# Side-chain replacements in a nanobody against an NlpC/P60 protein

The target was an NlpC/P60 domain-containing protein from Streptosporangiaceae.

Target sequence: MKVTKSALQQAKAKRAIEMATNHLGDPYVWGATGPRAFDCSGLVQFAWRKAGVTLPRTTWSMLSAVKKKVALAHLKPGDLIFTDGGGHVGMYIGHDKVIAAPHTGAVVRIDSLSGYWSSSFVSAVRPDA

Starting nanobody, numbered sequentially along its chain: QVQLQESGGGLVQPGGSLRLSCSASGSSFIIAAMGWYRQALGKQRELVANISKNGYTNYIDSVKGRFTISRDNAKNMVYLQMNSLKPEDTAVYFCNAYLTRNGVPGDTDEYWGQGTQVTVSS

The predicted pose of the binder on its target:
């Protein structure tokens, strides 16, 4: 039986989500890319690398490099959501939830999509799509 | 439904020790992360310690070397051993957990306990 391209991409997204959730509670540290501390883009880069997908280091590079753009209404698990004019990123994990390393003084956490992430939405992209 | 219940708080003299426990009860979940937060009177709730699904621990600087977080996945328990307690540790301590249901990472929710008072008084 053939695995569709979409099914394979979602299997990788599931893996990335699993990797990110293993780090819930780890501290935000500016410039950090894991395995025990992260900034916003460092977390999503780390998670997708564990799923076999290499993302560029910065939010701006991710926006440029990931070609599949996604509307807010069409988010799927694994999609990257950008806010702050493109300077901040989190990962949609399904069920109206976003995992992110938010800022200094905070830890990797899960937020509701319907709050900050939807109201401050700039763009979303789908890695390896 | 899922409930978190803290225990082990109380009144203790400076330099004393307490062990906080938190039990997670309910059905059909996997614990992703657990932690302890505290809120002193007139202050915002702050992280104290966190333990990830993989067992990585994280502590705020003011408690490093004095507090130890641990978890028992078989019993759905998290513990906070608090040694060398100081008056500035006085707060309500809250258990926090991320629980994943049905094996679906996107079905991970945050839960909070009701809190347990810790008072360190000379």
């Amino acid at each position: 039986m053939k695995v569709t391209k979409s099914a394979l991409q979602q299997a990788k997204a599931k893996r990335a989500i699993e990797m990110a959730t293993n780090h819930l509670g780890d501290p935000y540290v500016w410039g950090a890319t894991g395995p025990r501390a992260f900034d916003c883009s460092g977390l999503v880069q780390f998670a997708w690398r564990k799923a076999g997908v290499t993302l560029p280091r910065t939010t701006w590079s991710m926006l440029s490099a990931v070609k599949k753009k996604v509307a807010l209404a069409h988010l799927k698990p694994g999609d990257l959501i950008f806010t702050d004019g493109g300077g901040h990123v989190g990962m949609y994990i399904g069920h109206d939830k976003v995992i992110a390393a938010p800022h200094t003084g905070a830890v990797v956490r899960i937020d509701s999509l319907s709050g900050y992430w939807s109201s401050s939405f700039v763009s979303a992209v789908r890695p390896d799509a | 439904q899922v409930q978190l219940q803290e225990s082990g708080g109380g009144l203790v003299q400076p330099g004393g020790s307490l062990r906080l426990s938190c039990s997670a009860s309910g059905s059909s979940f996997i614990i992703a992360a657990m932690g302890w937060y505290r809120q002193a009177l007139g202050k915002q709730r702050e992280l104290v310690a966190n333990i990830s699904k993989n067992g990585y621990t994280n502590y705020i600087d003011s408690v490093k070397g004095r507090f130890t977080i641990s978890r028992d996945n078989a019993k759905n328990m998290v513990y906070l051993q608090m040694n060398s307690l100081k008056p500035e540790d006085t707060a309500v301590y809250f258990c926090n957990a991320y629980l994943t249901r049905n094996g679906v990472p996107g079905d991970t929710d945050e839960y909070w306990g009701q809190g347990t008072q810790v008072t360190v008084s000379s």

All structures and outcomes here were predicted by computer, and none was measured in a lab.

1. T108Q, in the nanobody's CDR3, ranked far lower than the starting design and was dropped. The threonine had rested against I110, on a strand of the target. With glutamine, the nanobody could not be placed reliably, so there were no new contacts to inspect. A longer, more flexible polar side chain may have fitted poorly beside the hydrophobic isoleucine.

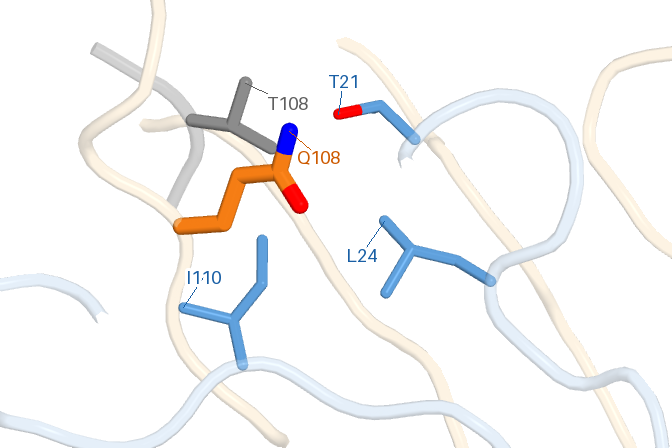
T108Q near target T21, L24 and I110, with the old side chain in gray, the new one in orange and target residues in blue. In every panel, a dashed line is a polar contact in that particular model; only those that persist from model to model count as bonds in the text.

2. A32R, in CDR1, ranked higher and became the best design so far. Alanine had only grazed target T21 and L24. Arginine packed against both, formed hydrogen bonds to T21 and N22 on the target's helix, and made a salt bridge with E18 there. Its reach and polar tip probably explained the gain. Elsewhere, nanobody S52 gained a hydrogen bond to target D26, while nanobody N50 and N58 lost their packing on target G25 and P27.

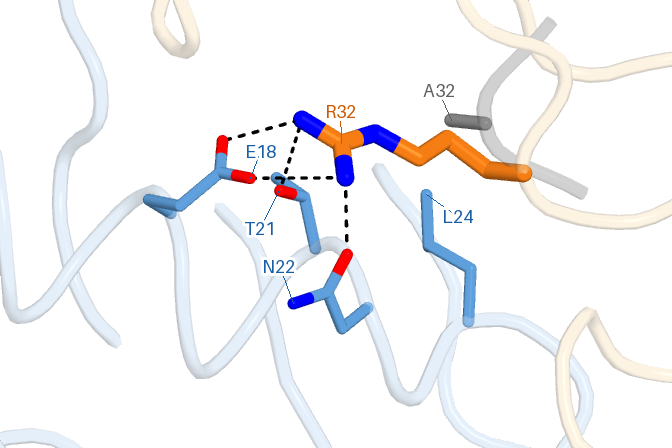
A32R beside target E18, T21, N22 and L24.

3. N54S+P105W, in CDR2 and CDR3, ranked lower than the best design so far and was not kept. Serine gave up the asparagine's hydrogen bond to target H23. Tryptophan kept the proline's contacts with target K14 and E18 but, despite its size, lost the one with I17. Nanobody R32 also lost its hydrogen bond to target T21, although nanobody D107 gained a salt bridge with target K97. Either replacement could have caused the drop.

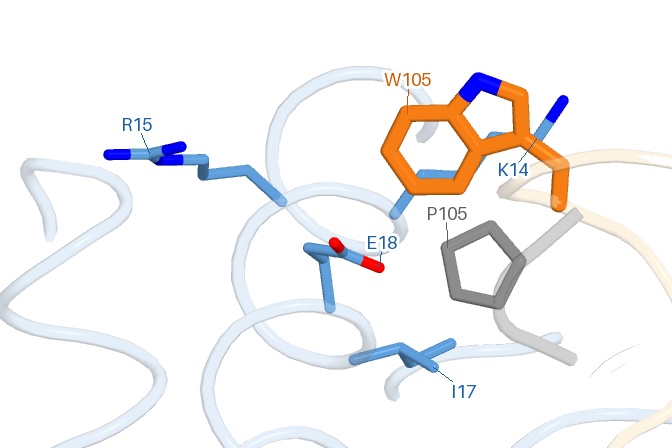
P105W with target K14, R15, I17 and E18.

4. With R32D in CDR1, the design ranked far lower, so arginine stayed. Aspartate only brushed target T21 and L24, and the salt bridge to E18 and hydrogen bonds to T21 and N22 were gone. Besides being short, it put a negative charge near the target's acidic E18, which probably added repulsion to the lost contacts.

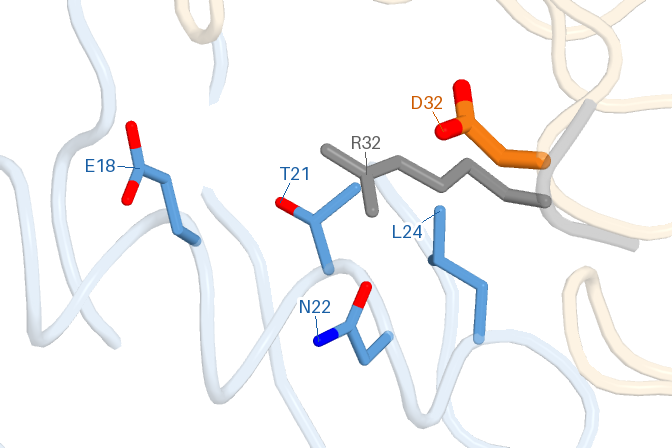
R32D beside target E18, T21, N22 and L24.

5. The CDR2 pair N50S+Y56S left the ranking about level and was not adopted. Nanobody N50 had lain at the edge of contact with target G25 and V107, whereas S50 hydrogen-bonded to the G25 backbone. At position 56, serine could not reproduce the tyrosine's packing against target R36. A gain and a loss may have cancelled, but neither replacement was tested alone.

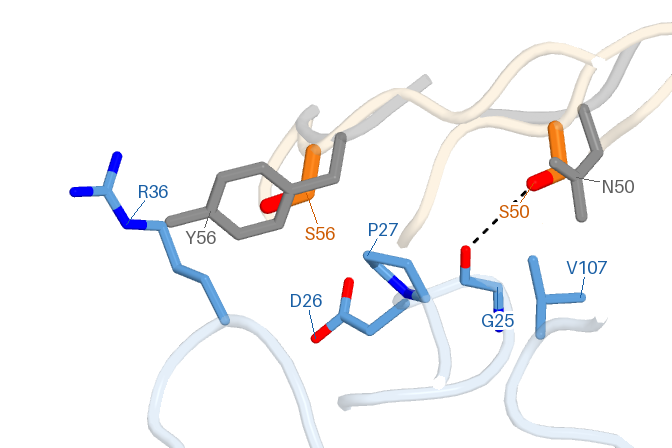
N50S+Y56S among target G25, D26, P27, R36 and V107.

6. P105A, in CDR3, ranked about the same as the best design so far, which stayed unchanged. Proline had lain against K14, I17 and E18 of the target helix, and alanine lay against I17, E18 and T21. This surface seemed to accept either compact, nonpolar side chain, with no special need for the proline ring.

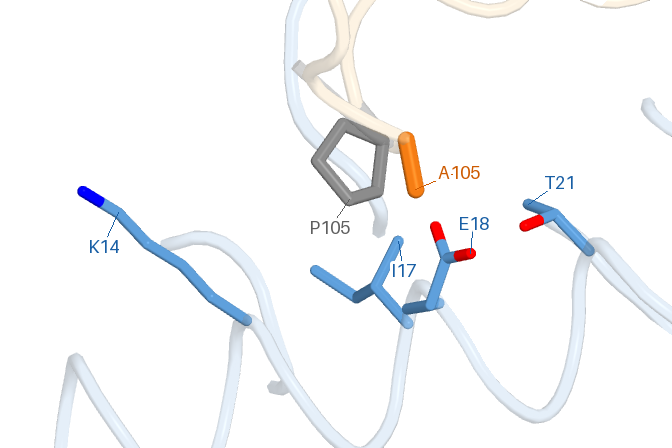
P105A against target K14, I17, E18 and T21.

7. The CDR3 replacement T108S ranked lower and was set aside. Serine, which has threonine's hydroxyl but lacks its methyl group, merely skimmed target I110 and its neighbours. Nanobody Y98 also lost its hydrogen bond to the I110 backbone, though it gained packing on target R109. Together with step 1, this suggested that the site suited threonine's small, branched shape.

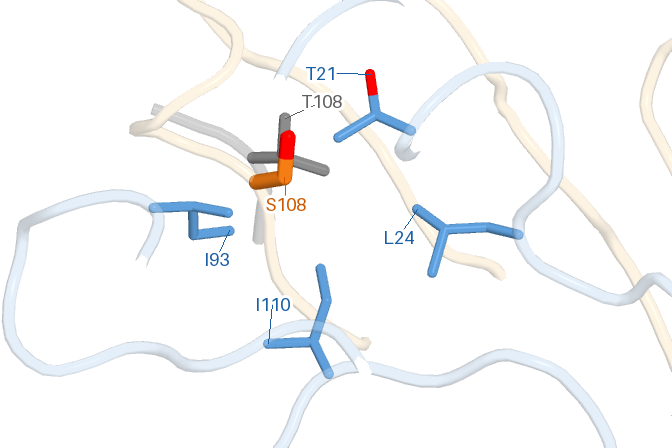
T108S near target T21, L24, I93 and I110.

8. R32E, in CDR1, ranked lower and was discarded. Glutamate still packed against target T21 and L24 but made none of arginine's polar contacts with E18, T21 and N22. The retained packing may explain why it cost less than the shorter aspartate, while both acids were probably unwelcome near target E18.

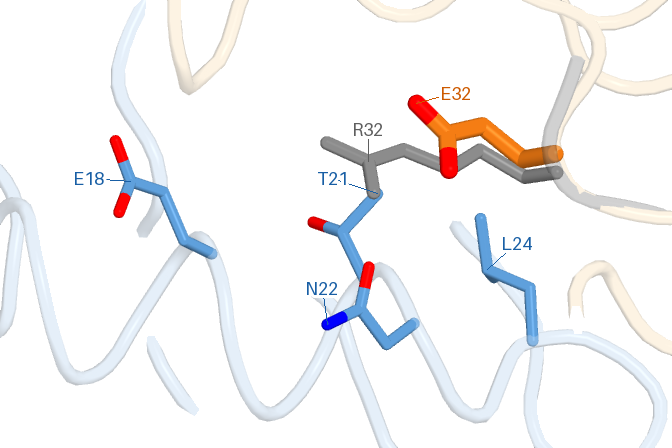
R32E beside target E18, T21, N22 and L24.

9. I31P+N58L, spanning CDR1 and CDR2, placed lower in the ranking and was not carried forward. Nanobody position 31 had no lasting contact with the target before or after, and leucine at 58 touched target V107 as asparagine had. The visible loss was the hydrogen bond from nanobody R32 to target T21. Proline may have constrained the backbone next to that arginine, but the replaced residues' own contacts did not explain the result.

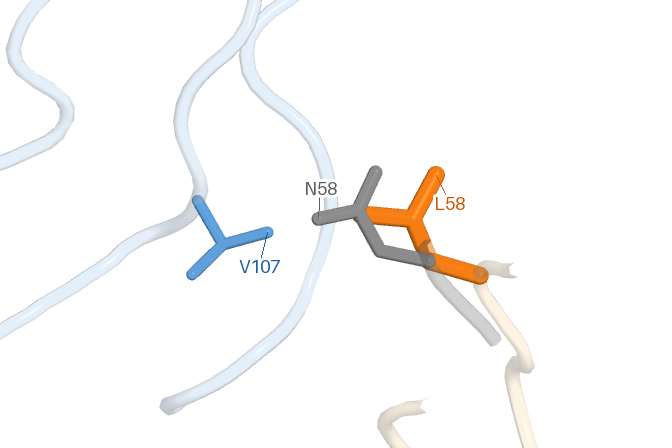
N58L next to target V107.

10. N50T+P105A+G106Q, across CDR2 and CDR3, ranked higher and became the best design so far. Where asparagine had hardly made contact, T50 hydrogen-bonded to the backbone of target G25 and packed against G25 and V107. A105 stayed on target I17 and E18. Q106, replacing a loosely engaged glycine, packed against target P77 and used its own backbone to hydrogen-bond with H95 and K97. Nanobody N58, Y98 and D107 also gained contacts. Since P105A alone had been neutral, the gain probably involved one or both of the other replacements.

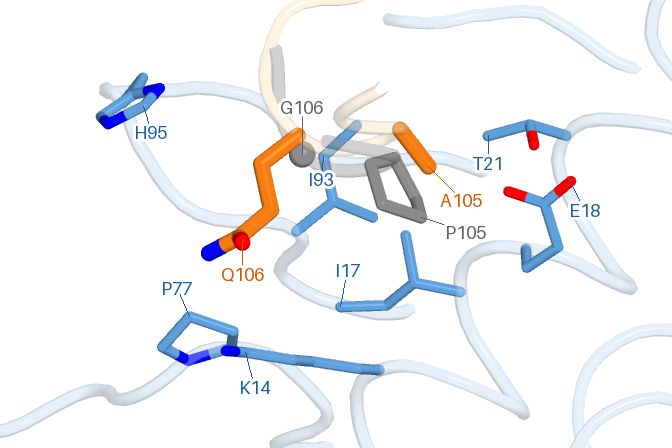
P105A+G106Q with target K14, I17, E18, T21, P77, I93 and H95.

11. T50L+Y56L, both in CDR2, ranked far lower and was rejected. Lacking a hydroxyl, L50 lost the hydrogen bond to target G25 and sat against target A106 and V107. L56 met target P27 instead of R36. The whole nanobody shifted, and despite some new contacts, its R32 lost the salt bridge to target E18, the packing on T21 and the hydrogen bond to N22. Changes in one loop had apparently unsettled another.

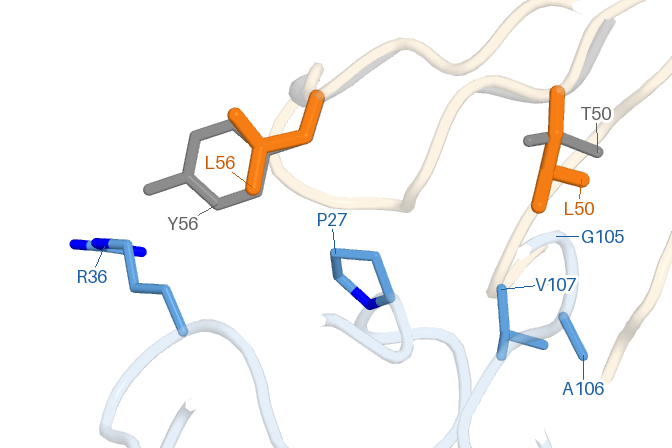
T50L+Y56L near target P27, R36, G105, A106 and V107, with the old binder laid onto the new pose.

12. R32Y+A33D+A105W, in CDR1 and CDR3, ranked far lower, leaving the best design so far in place. Nanobody R32 and A105 had engaged the target helix, and A33 had rested on target L24. No dependable arrangement of the new complex was predicted. Losing arginine's polar contacts, placing a charge against leucine and crowding the helix with tryptophan were all plausible causes, but they could not be separated.

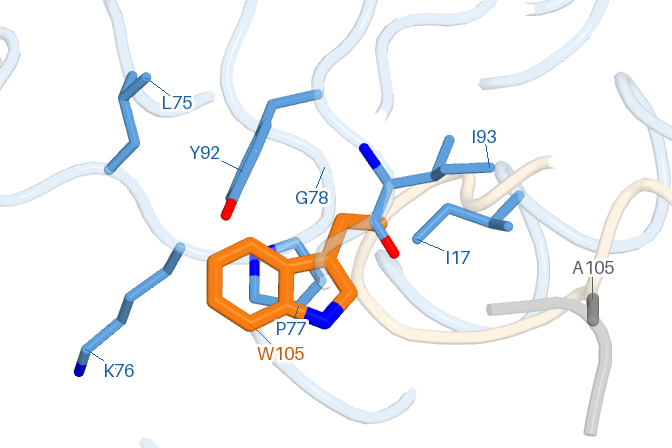
A105W laid onto the earlier design's pose, near target residues including I17, P77, Y92 and I93.

13. V104N, in CDR3, ranked higher and was carried forward. Valine had made no persistent contact with the target, and asparagine only just reached K14 on its helix. A polar side chain may have suited a position that was possibly exposed to water, but so faint a contact did not account for the gain.

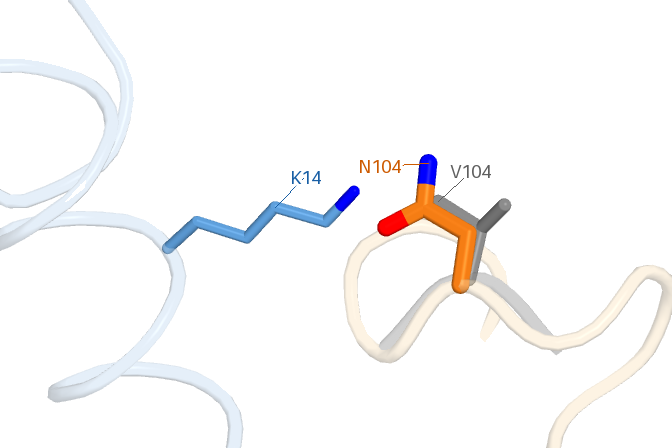
V104N near target K14.

14. With R32N+S52T, in CDR1 and CDR2, the design ranked higher, and both replacements were kept. N32 gave up arginine's contacts, including the salt bridge to target E18, and hydrogen-bonded to the backbone of target T21. T52 exchanged serine's hydrogen bond to target D26 for packing on G25. Nanobody K53 took over hydrogen bonding to target N22, while nanobody D107 lost its bond to target H95. Neither replacement could be credited alone, but the salt bridge was evidently dispensable in this combination, perhaps because other polar contacts still held the helix.

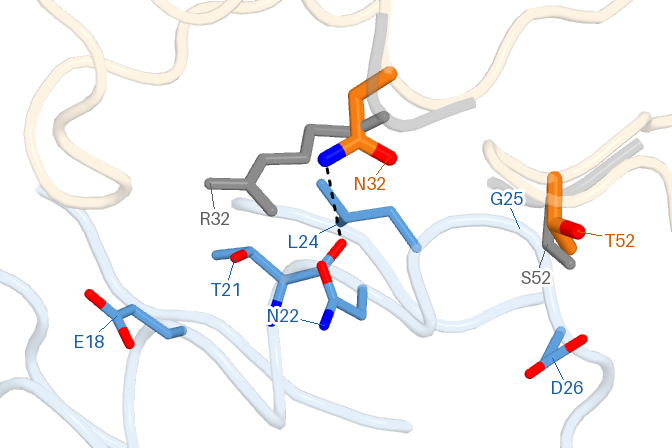
R32N+S52T among target E18, T21, N22, L24, G25 and D26.

15. T50P+T52I+K53R, all in CDR2, ranked far lower and was dropped. R53 preserved the hydrogen bond to target N22 and added packing there, but neither P50 nor I52 stayed in contact with the target, whereas both threonines had touched G25. Nanobody N32 also lost its bond to target T21, and N58 its packing on target P27. Detachment from the target's G25 loop was a likely cause, possibly compounded by proline's rigid backbone.

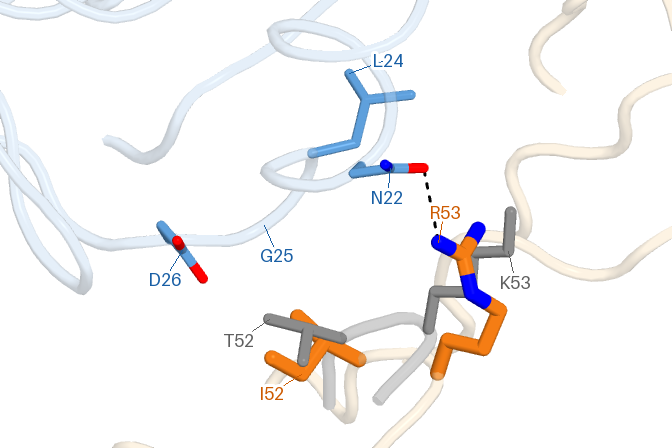
T52I+K53R with target N22, L24, G25 and D26.

The best design overall came from step 14. It carried A32N+N50T+S52T+V104N+P105A+G106Q relative to the starting nanobody, ranked far higher than it, and had a confidently predicted interface.

Final sequence: QVQLQESGGGLVQPGGSLRLSCSASGSSFIINAMGWYRQALGKQRELVATITKNGYTNYIDSVKGRFTISRDNAKNMVYLQMNSLKPEDTAVYFCNAYLTRNGNAQDTDEYWGQGTQVTVSS

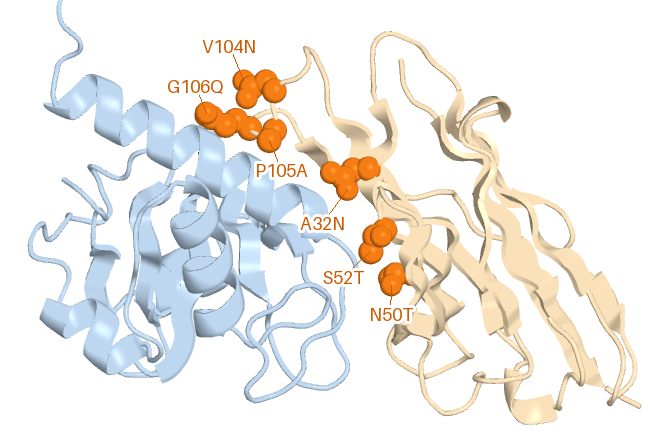
The whole final complex, with the target in pale blue, the binder in pale orange and side chains that differ from the start as orange spheres.

Along the target's helix, the predictions favored a hydrogen-bonding, non-acidic side chain at nanobody position 32: arginine, or asparagine together with T52, with K53 then reaching target N22. Compact proline or alanine suited nanobody position 105 against target I17 and E18. On the adjoining target loop, the favored design placed a small A33 on L24 and threonines 50 and 52 on G25, with T50 hydrogen-bonding to its backbone. Nearby, nanobody N58 met target P27, and aromatic Y56 met target R36.

On the target's strands, the predictions favored threonine at nanobody position 108 against I110. Nanobody Q106 spanned target I17 and P77 while its backbone bonded to K97, and polar N104 was preferred to valine at the interface's edge. Nanobody Y98 covered target L24, R109 and I110, and nanobody D109 paired with target K97, although neither Y98 nor D109 was ever replaced.

The predictions most clearly disfavored acids at nanobody position 32 and either serine or glutamine at 108. Leucine or proline at 50 and tryptophan at 105 also looked worth avoiding, though these were tested only alongside other replacements.